Student: How does a nanobody grip a mostly helical surface that mixes acidic side chains with aromatic and amide groups? The target is a DUF6915 family protein from Alphaproteobacteria, possibly just one domain of it.

Target: MAHCYYHAVSSARKWGGDPVEYQHLHDWFDESKMLLADFRHRALRHHAEGIWKLQQNFGTTLLLSTGRIVPVRLIGEQHVLEDLGRIPSFADWALRIQPERWMAPPSRIREVEVA

Starting nanobody: QVQLVETGGGSVQAGDSLTLSCAASERISSFYLMGWYRQVPGKEREPVAALYVKYDHANYADSVEGRFTISRDNAKNTMYLRMSSLKPEDTAVYYCAARRRGRGGGPEEYWGQGTQVTVSS

In silico complex, binder last:
Amino acid sequence: MAHCYYHAVSSARKWGGDPVEYQHLHDWFDESKMLLADFRHRALRHHAEGIWKLQQNFGTTLLLSTGRIVPVRLIGEQHVLEDLGRIPSFADWALRIQPERWMAPPSRIREVEVA
Amino acid sequence: QVQLVETGGGSVQAGDSLTLSCAASERISSFYLMGWYRQVPGKEREPVAALYVKYDHANYADSVEGRFTISRDNAKNTMYLRMSSLKPEDTAVYYCAARRRGRGGGPEEYWGQGTQVTVSS
Repeated sequence: MAHCYYHAVSSARKWGGDPVEYQHLHDWFDESKMLLADFRHRALRHHAEGIWKLQQNFGTTLLLSTGRIVPVRLIGEQHVLEDLGRIPSFADWALRIQPERWMAPPSRIREVEVA
Repeated sequence: QVQLVETGGGSVQAGDSLTLSCAASERISSFYLMGWYRQVPGKEREPVAALYVKYDHANYADSVEGRFTISRDNAKNTMYLRMSSLKPEDTAVYYCAARRRGRGGGPEEYWGQGTQVTVSS
């Protein structure tokens, strides 16, 4: 089980402790695979704003069994860097999506107005 | 609101065993981390045992390794701490705690009221 979780093993190599102590943080990034089963699922969480959201879910620090305190931001940065080679913003992902009419308020509402 | 209730504390002699229970008002699987902490008056609360719930992995403080065992019964929503070979220095108030991911401002953290364990020489 420990070797099945590349990111958690990598975290333990960097900061110590058992890989399992990091696993919930790394699993969080990949939960979007339930919505889309290819690499584009990473658009949901693999960015700077996702790293901020990780901290909103799990706090800003991780206390290891060794007594060491590791900033959760660093663990999040590690995950995203390992998967992408860079830390994009959410906008970097979103600007690759072409705007479509359905993304704006429904035209039905505007068509039924008195004008 | 999640509630955690510890039971099983008491007074025993050195070398005896006790088992603490922590009954949760929700399924154990809703938490990513559960554990036991203890506090001696005038000292900071210290970790004793931790259970990484999804992976069923337990870590222990050095002072209790080999003597204490954390376990759970998912059907009863209950975590246990089996304490054997108790020593006077294990005397403390024992707390169970649980964490699940929050929705803002950090993780959701829950604590029991505590149960006294007293070990006499």

Tutor: It has to pair charges and hydrogen bonds while covering nonpolar patches. At the start, binder Y32 in CDR1 lies against target H24 and F58. CDR2 meets target V20, E21, Q23 and D27, while CDR3 reaches E31 and the stretch from Q56 to F58. Numbering runs sequentially along each chain, with no antibody scheme. All structures and binding effects here are predictions, not experimental findings.

Student: What does G106S do in CDR3?

Tutor: It scores far below the starting design, which remains the baseline. G106 makes a backbone hydrogen bond with target Q56, and the variant has no reliable pose. The loop may favor a shape that glycine adopts more easily.

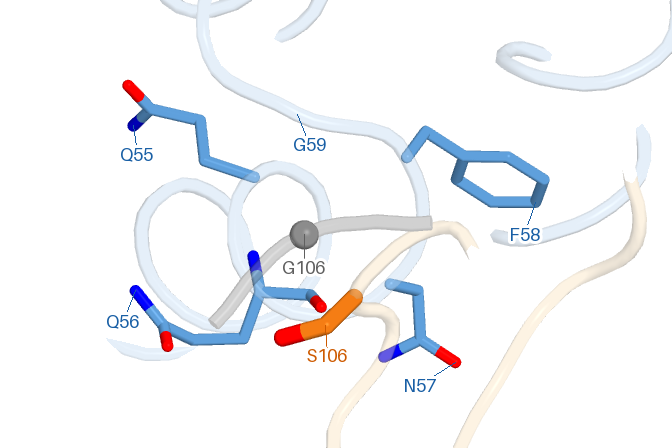
G106S is laid onto the earlier pose near target Q55 to G59, with old side chains gray, new ones orange and target residues blue. In every panel, a dashed line is a polar contact in that particular model; the text goes by what most predictions agree on, which may be fewer bonds.

Student: What about N59T in CDR2 with R103S in CDR3?

Tutor: Computed binding goes up, making this the baseline. N59 hydrogen-bonds to target E21 and rests on S65; threonine simply packs against both. Position 103 only grazes target K53 and Q56, before and after. Binder Y55 gains packing and a hydrogen bond with target H24, and binder H57 reaches D18. CDR2 may settle more snugly, but neither replacement can take sole credit.

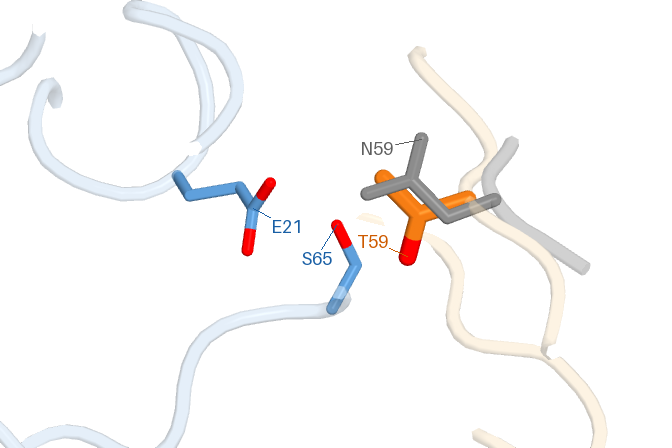
N59T is shown beside target E21 and S65.

Student: And Y52H in CDR2?

Tutor: It scores above the baseline and is carried forward. Tyrosine touches target V20, E21 and H24, while histidine keeps only V20 and E21. Binder T59 trades target S65 for D18, which binder H57 releases. A smaller, polar ring may fit better beside the acidic E21.

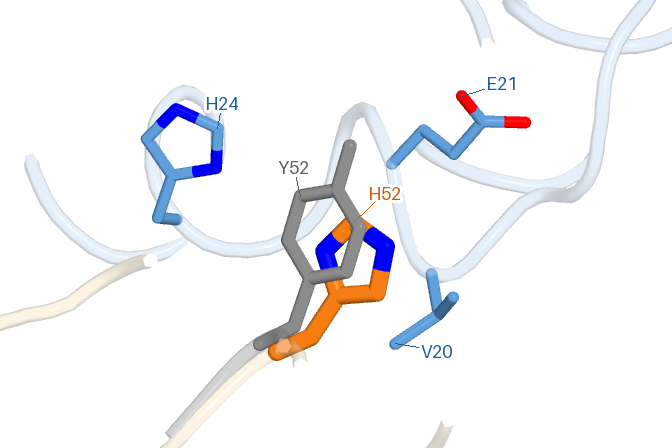
Y52H is shown with target V20, E21 and H24.

Student: How does P107A in CDR3 fare?

Tutor: It scores about level, so the baseline keeps proline. Proline packs against target F58 and G59, alanine against F58 alone, and binder R99 gains a hydrogen bond to the F58 backbone. The proline ring seems dispensable.

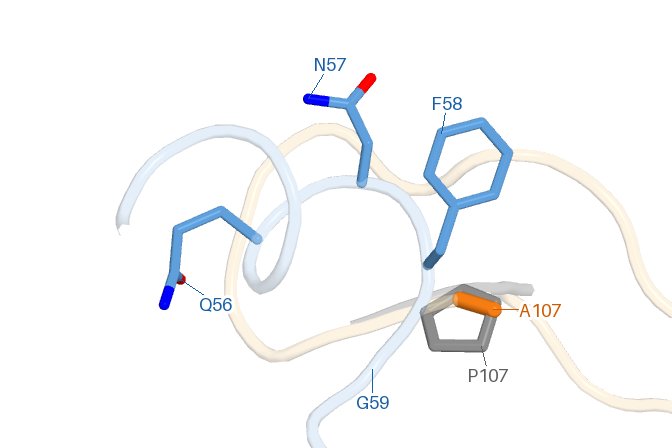
P107A is shown near target Q56 to G59.

Student: Suppose G102D comes with P107S?

Tutor: Computed binding goes down sharply, and no dependable pose emerges. In the baseline, G102 bonds backbone to backbone with target N57. Aspartate might distort that segment, or serine might suit the F58 ring poorly.

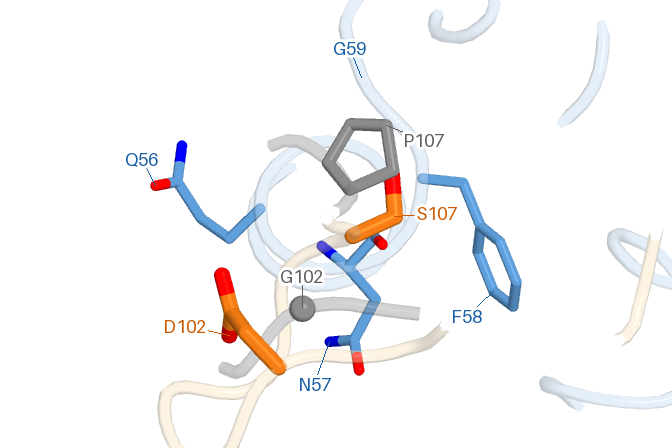
P107S and G102D are laid onto the earlier pose near target Q56 to G59.

Student: What happens with T59Q and P107N?

Tutor: The pair scores far below the baseline, with its placement uncertain. Threonine's packing on target D18 and E21 and proline's on F58 and G59 are both entrusted to larger, polar amides. Either could be the poor fit.

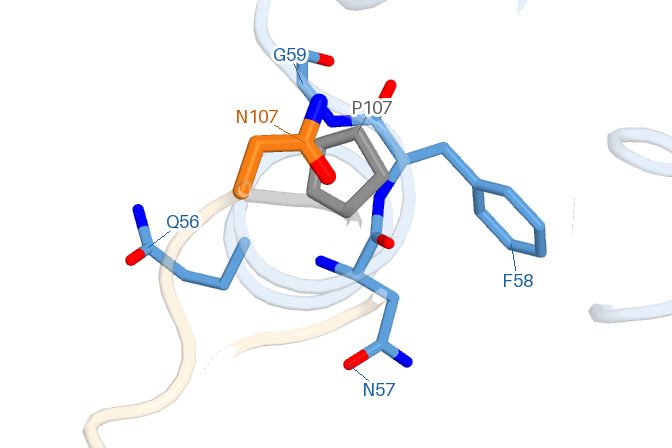
P107N is shown near target Q56 to G59.

Student: And K54N in CDR2 with P107T?

Tutor: There is a large drop in computed binding, and the pose is unresolved. K54 forms a salt bridge with target D27, which a short, neutral asparagine cannot reproduce. That is a plausible cost, though threonine beside target F58 may contribute.

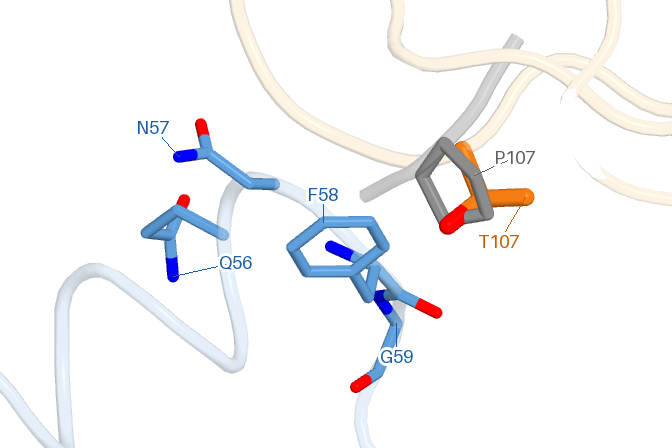
P107T is shown near target Q56 to G59.

Student: What do R101S and P107F do together in CDR3?

Tutor: They score far below the baseline and yield no trustworthy pose. R101, despite the like charge of target R45 nearby, forms a salt bridge with E31 and lies along N57 and F58. Serine lacks its charge and reach, and phenylalanine at 107 may crowd the loop.

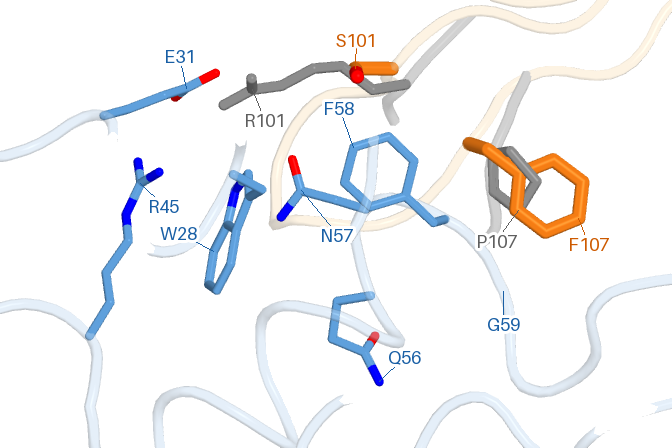
P107F and R101S are laid onto the earlier pose near target W28, E31, R45 and Q56 to G59.

Student: How about Y32I in CDR1?

Tutor: Computed binding goes down steeply. Yet isoleucine touches target H24 and F58 just as tyrosine does, and binder R99 gains a hydrogen bond to the F58 backbone. The contacts alone don't explain the loss; perhaps a flat ring fits these aromatic neighbors better.

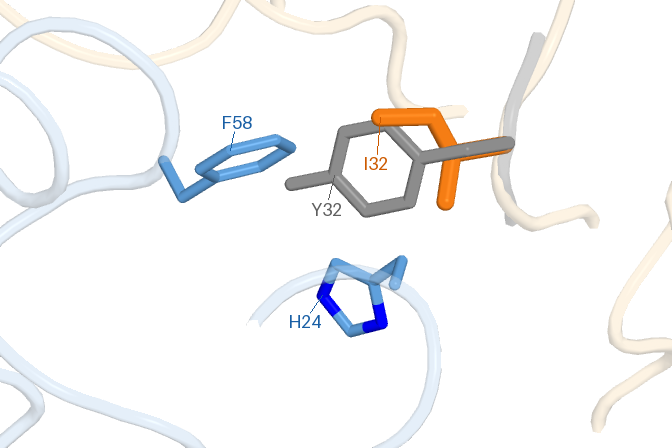
Y32I is shown with target H24 and F58.

Student: And Y32L?

Tutor: This also scores far below the baseline, now without a convincing pose. Leucine is hydrophobic too, so that property alone seems insufficient against target H24 and F58.

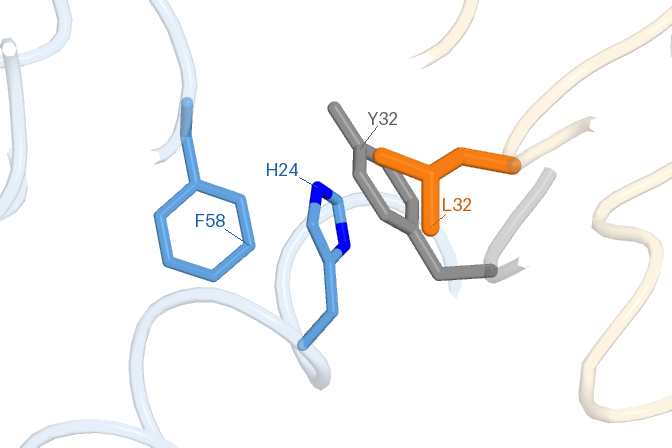
Y32L is shown beside target H24 and F58.

Student: What comes of T59N with G102S?

Tutor: Computed binding goes down a long way, leaving no reliable pose. T59 packs on target D18 and E21, and G102 bonds to the N57 backbone. Since the starting design docks with asparagine at 59, suspicion leans toward the serine, though it isn't isolated.

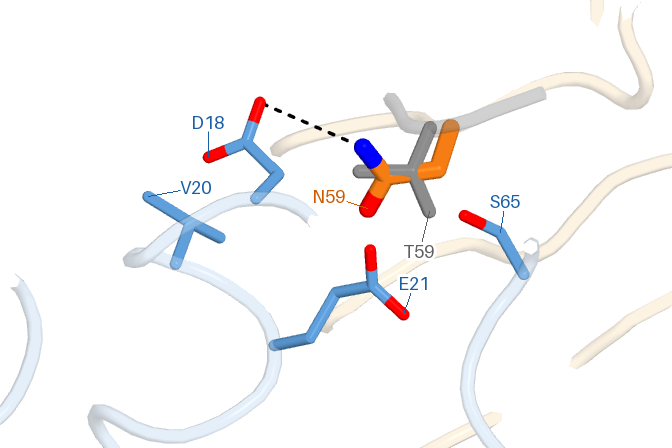
T59N is shown near target D18, V20, E21 and S65.

Student: And T59E with R101Q?

Tutor: That variant scores far below the baseline and cannot be placed with confidence. Glutamate brings negative charge to a position facing target D18 and E21, while glutamine gives up the salt bridge to E31. Both could hurt on this acidic surface.

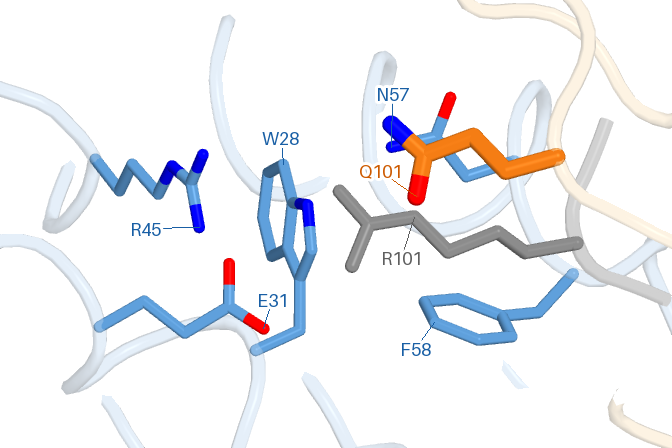
R101Q is shown with target W28, E31, R45, N57 and F58.

Student: What does T59P do alone?

Tutor: It scores below the baseline. Proline keeps threonine's contacts with target D18 and E21 and adds V20, but binder Y55 loses packing on H24 and D27. Its constrained backbone may shift CDR2, gaining locally at a neighbor's expense.

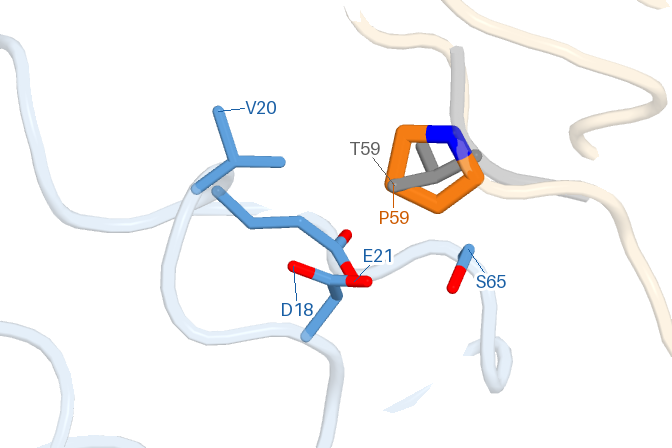
T59P is shown near target D18, V20, E21 and S65.

Student: What about Y32S?

Tutor: Computed binding goes down heavily, with no credible pose. Serine keeps a hydroxyl but offers little surface to target H24 and F58. With the isoleucine and leucine results, this suggests that tyrosine's ring matters.

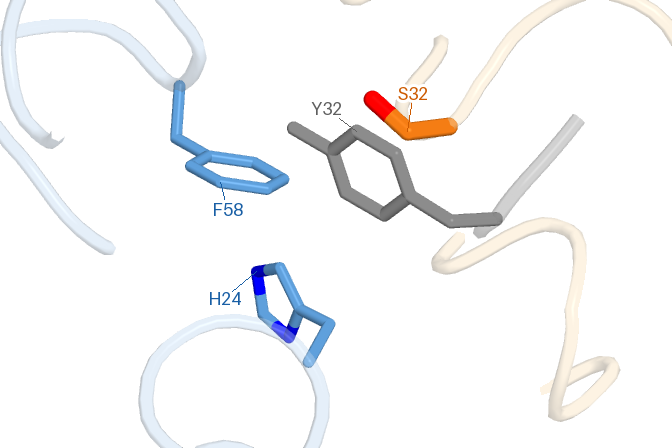
Y32S is shown beside target H24 and F58.

Student: And R99K with R101D, both in CDR3?

Tutor: Together they score far below the baseline, and the pose is undetermined. R99 only brushes target T61, and lysine preserves its charge. Aspartate at 101 reverses the charge facing target E31, making it the likelier cause, though the effects aren't separated.

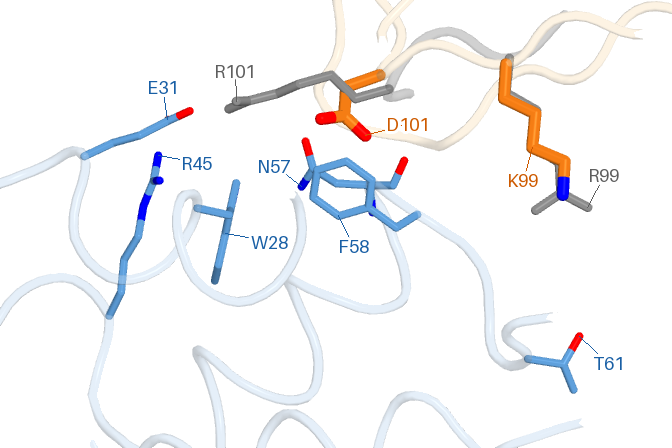
R101D and R99K are laid onto the earlier pose near target W28, E31, R45, N57, F58 and T61.

Student: How does T59N fare alongside G104S in CDR3?

Tutor: Computed binding goes down. Asparagine packs on target E21 and S65 instead of D18 and E21, while position 104 skims Q56 either way. Binder Y55 loses packing on target D27, and P107 on target G59. Both loops may loosen, but either replacement could be responsible.

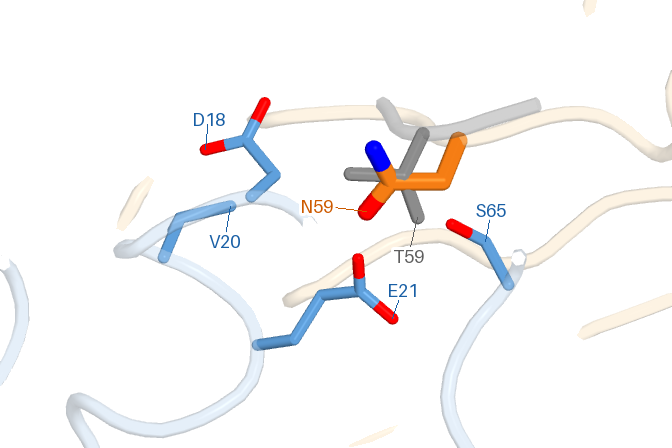
T59N is shown with target D18, V20, E21 and S65.

Student: What about L33E in CDR1 with P107A?

Tutor: The combination scores above the baseline and takes its place. Position 33 has no persistent target contact as leucine or glutamate. Alanine keeps target F58 and releases G59, and binder G104 gains a backbone hydrogen bond with Q56. Because P107A alone scores level, the gain seems to need L33E, perhaps acting indirectly on loop shape.

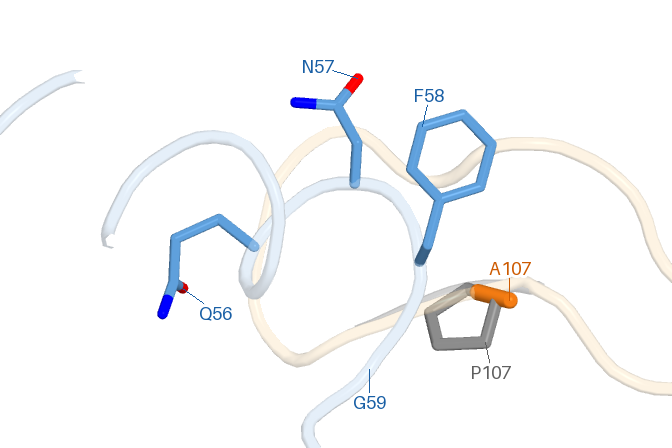
P107A is shown beside target Q56 to G59.

Student: And G105L with G106L in CDR3?

Tutor: They score below the new baseline and are not kept. Both glycines hydrogen-bond through their backbones to target Q56, whereas the leucines hardly reach it, and the bond from G104 disappears too. The loop still docks with side chains here, but seems less able to lie close.

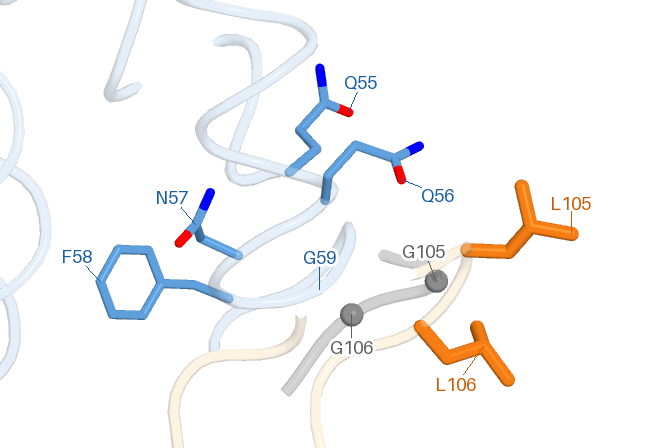
G106L and G105L are shown near target Q55 to G59.

Student: Which design comes out best, then?

Tutor: The one carrying L33E, Y52H, N59T, R103S and P107A. It scores far above the start, and its predicted interface is confident.

Final nanobody: QVQLVETGGGSVQAGDSLTLSCAASERISSFYEMGWYRQVPGKEREPVAALHVKYDHATYADSVEGRFTISRDNAKNTMYLRMSSLKPEDTAVYYCAARRRGSGGGAEEYWGQGTQVTVSS

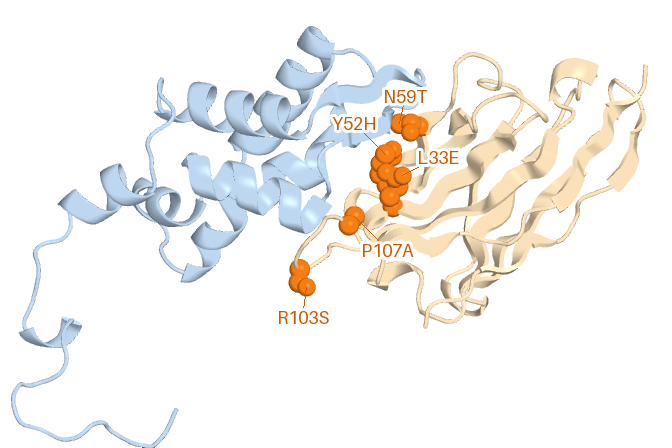
The whole final complex shows the target in pale blue and the binder in pale orange, with side chains that differ from the start as orange spheres.

Student: So what does this target want from a binder?

Tutor: The predictions favor tyrosine at binder 32 against target H24 and F58, and positive side chains at 54 and 101 for target D27 and E31, although those two are only replaced in paired edits. In CDR2, they favor histidine at 52 by target V20 and E21, and compact threonine at 59 by D18 and E21. Binder Y55 hydrogen-bonds to target D27 and framework P47 rests on L63, S65 and G67, but neither is varied.

In CDR3, they favor glycines at 102 and 104 to 106, whose backbones bond to target N57 and Q56, and alanine or proline at 107 against F58. The best design also has glutamate at 33 and serine at 103, with little direct contact. The predictions argue against aliphatic or small side chains at 32 and proline at 59. Less certainly, they discourage acids facing the target's acids, polar or bulky residues at 107, and added side chains along the glycine-rich loop.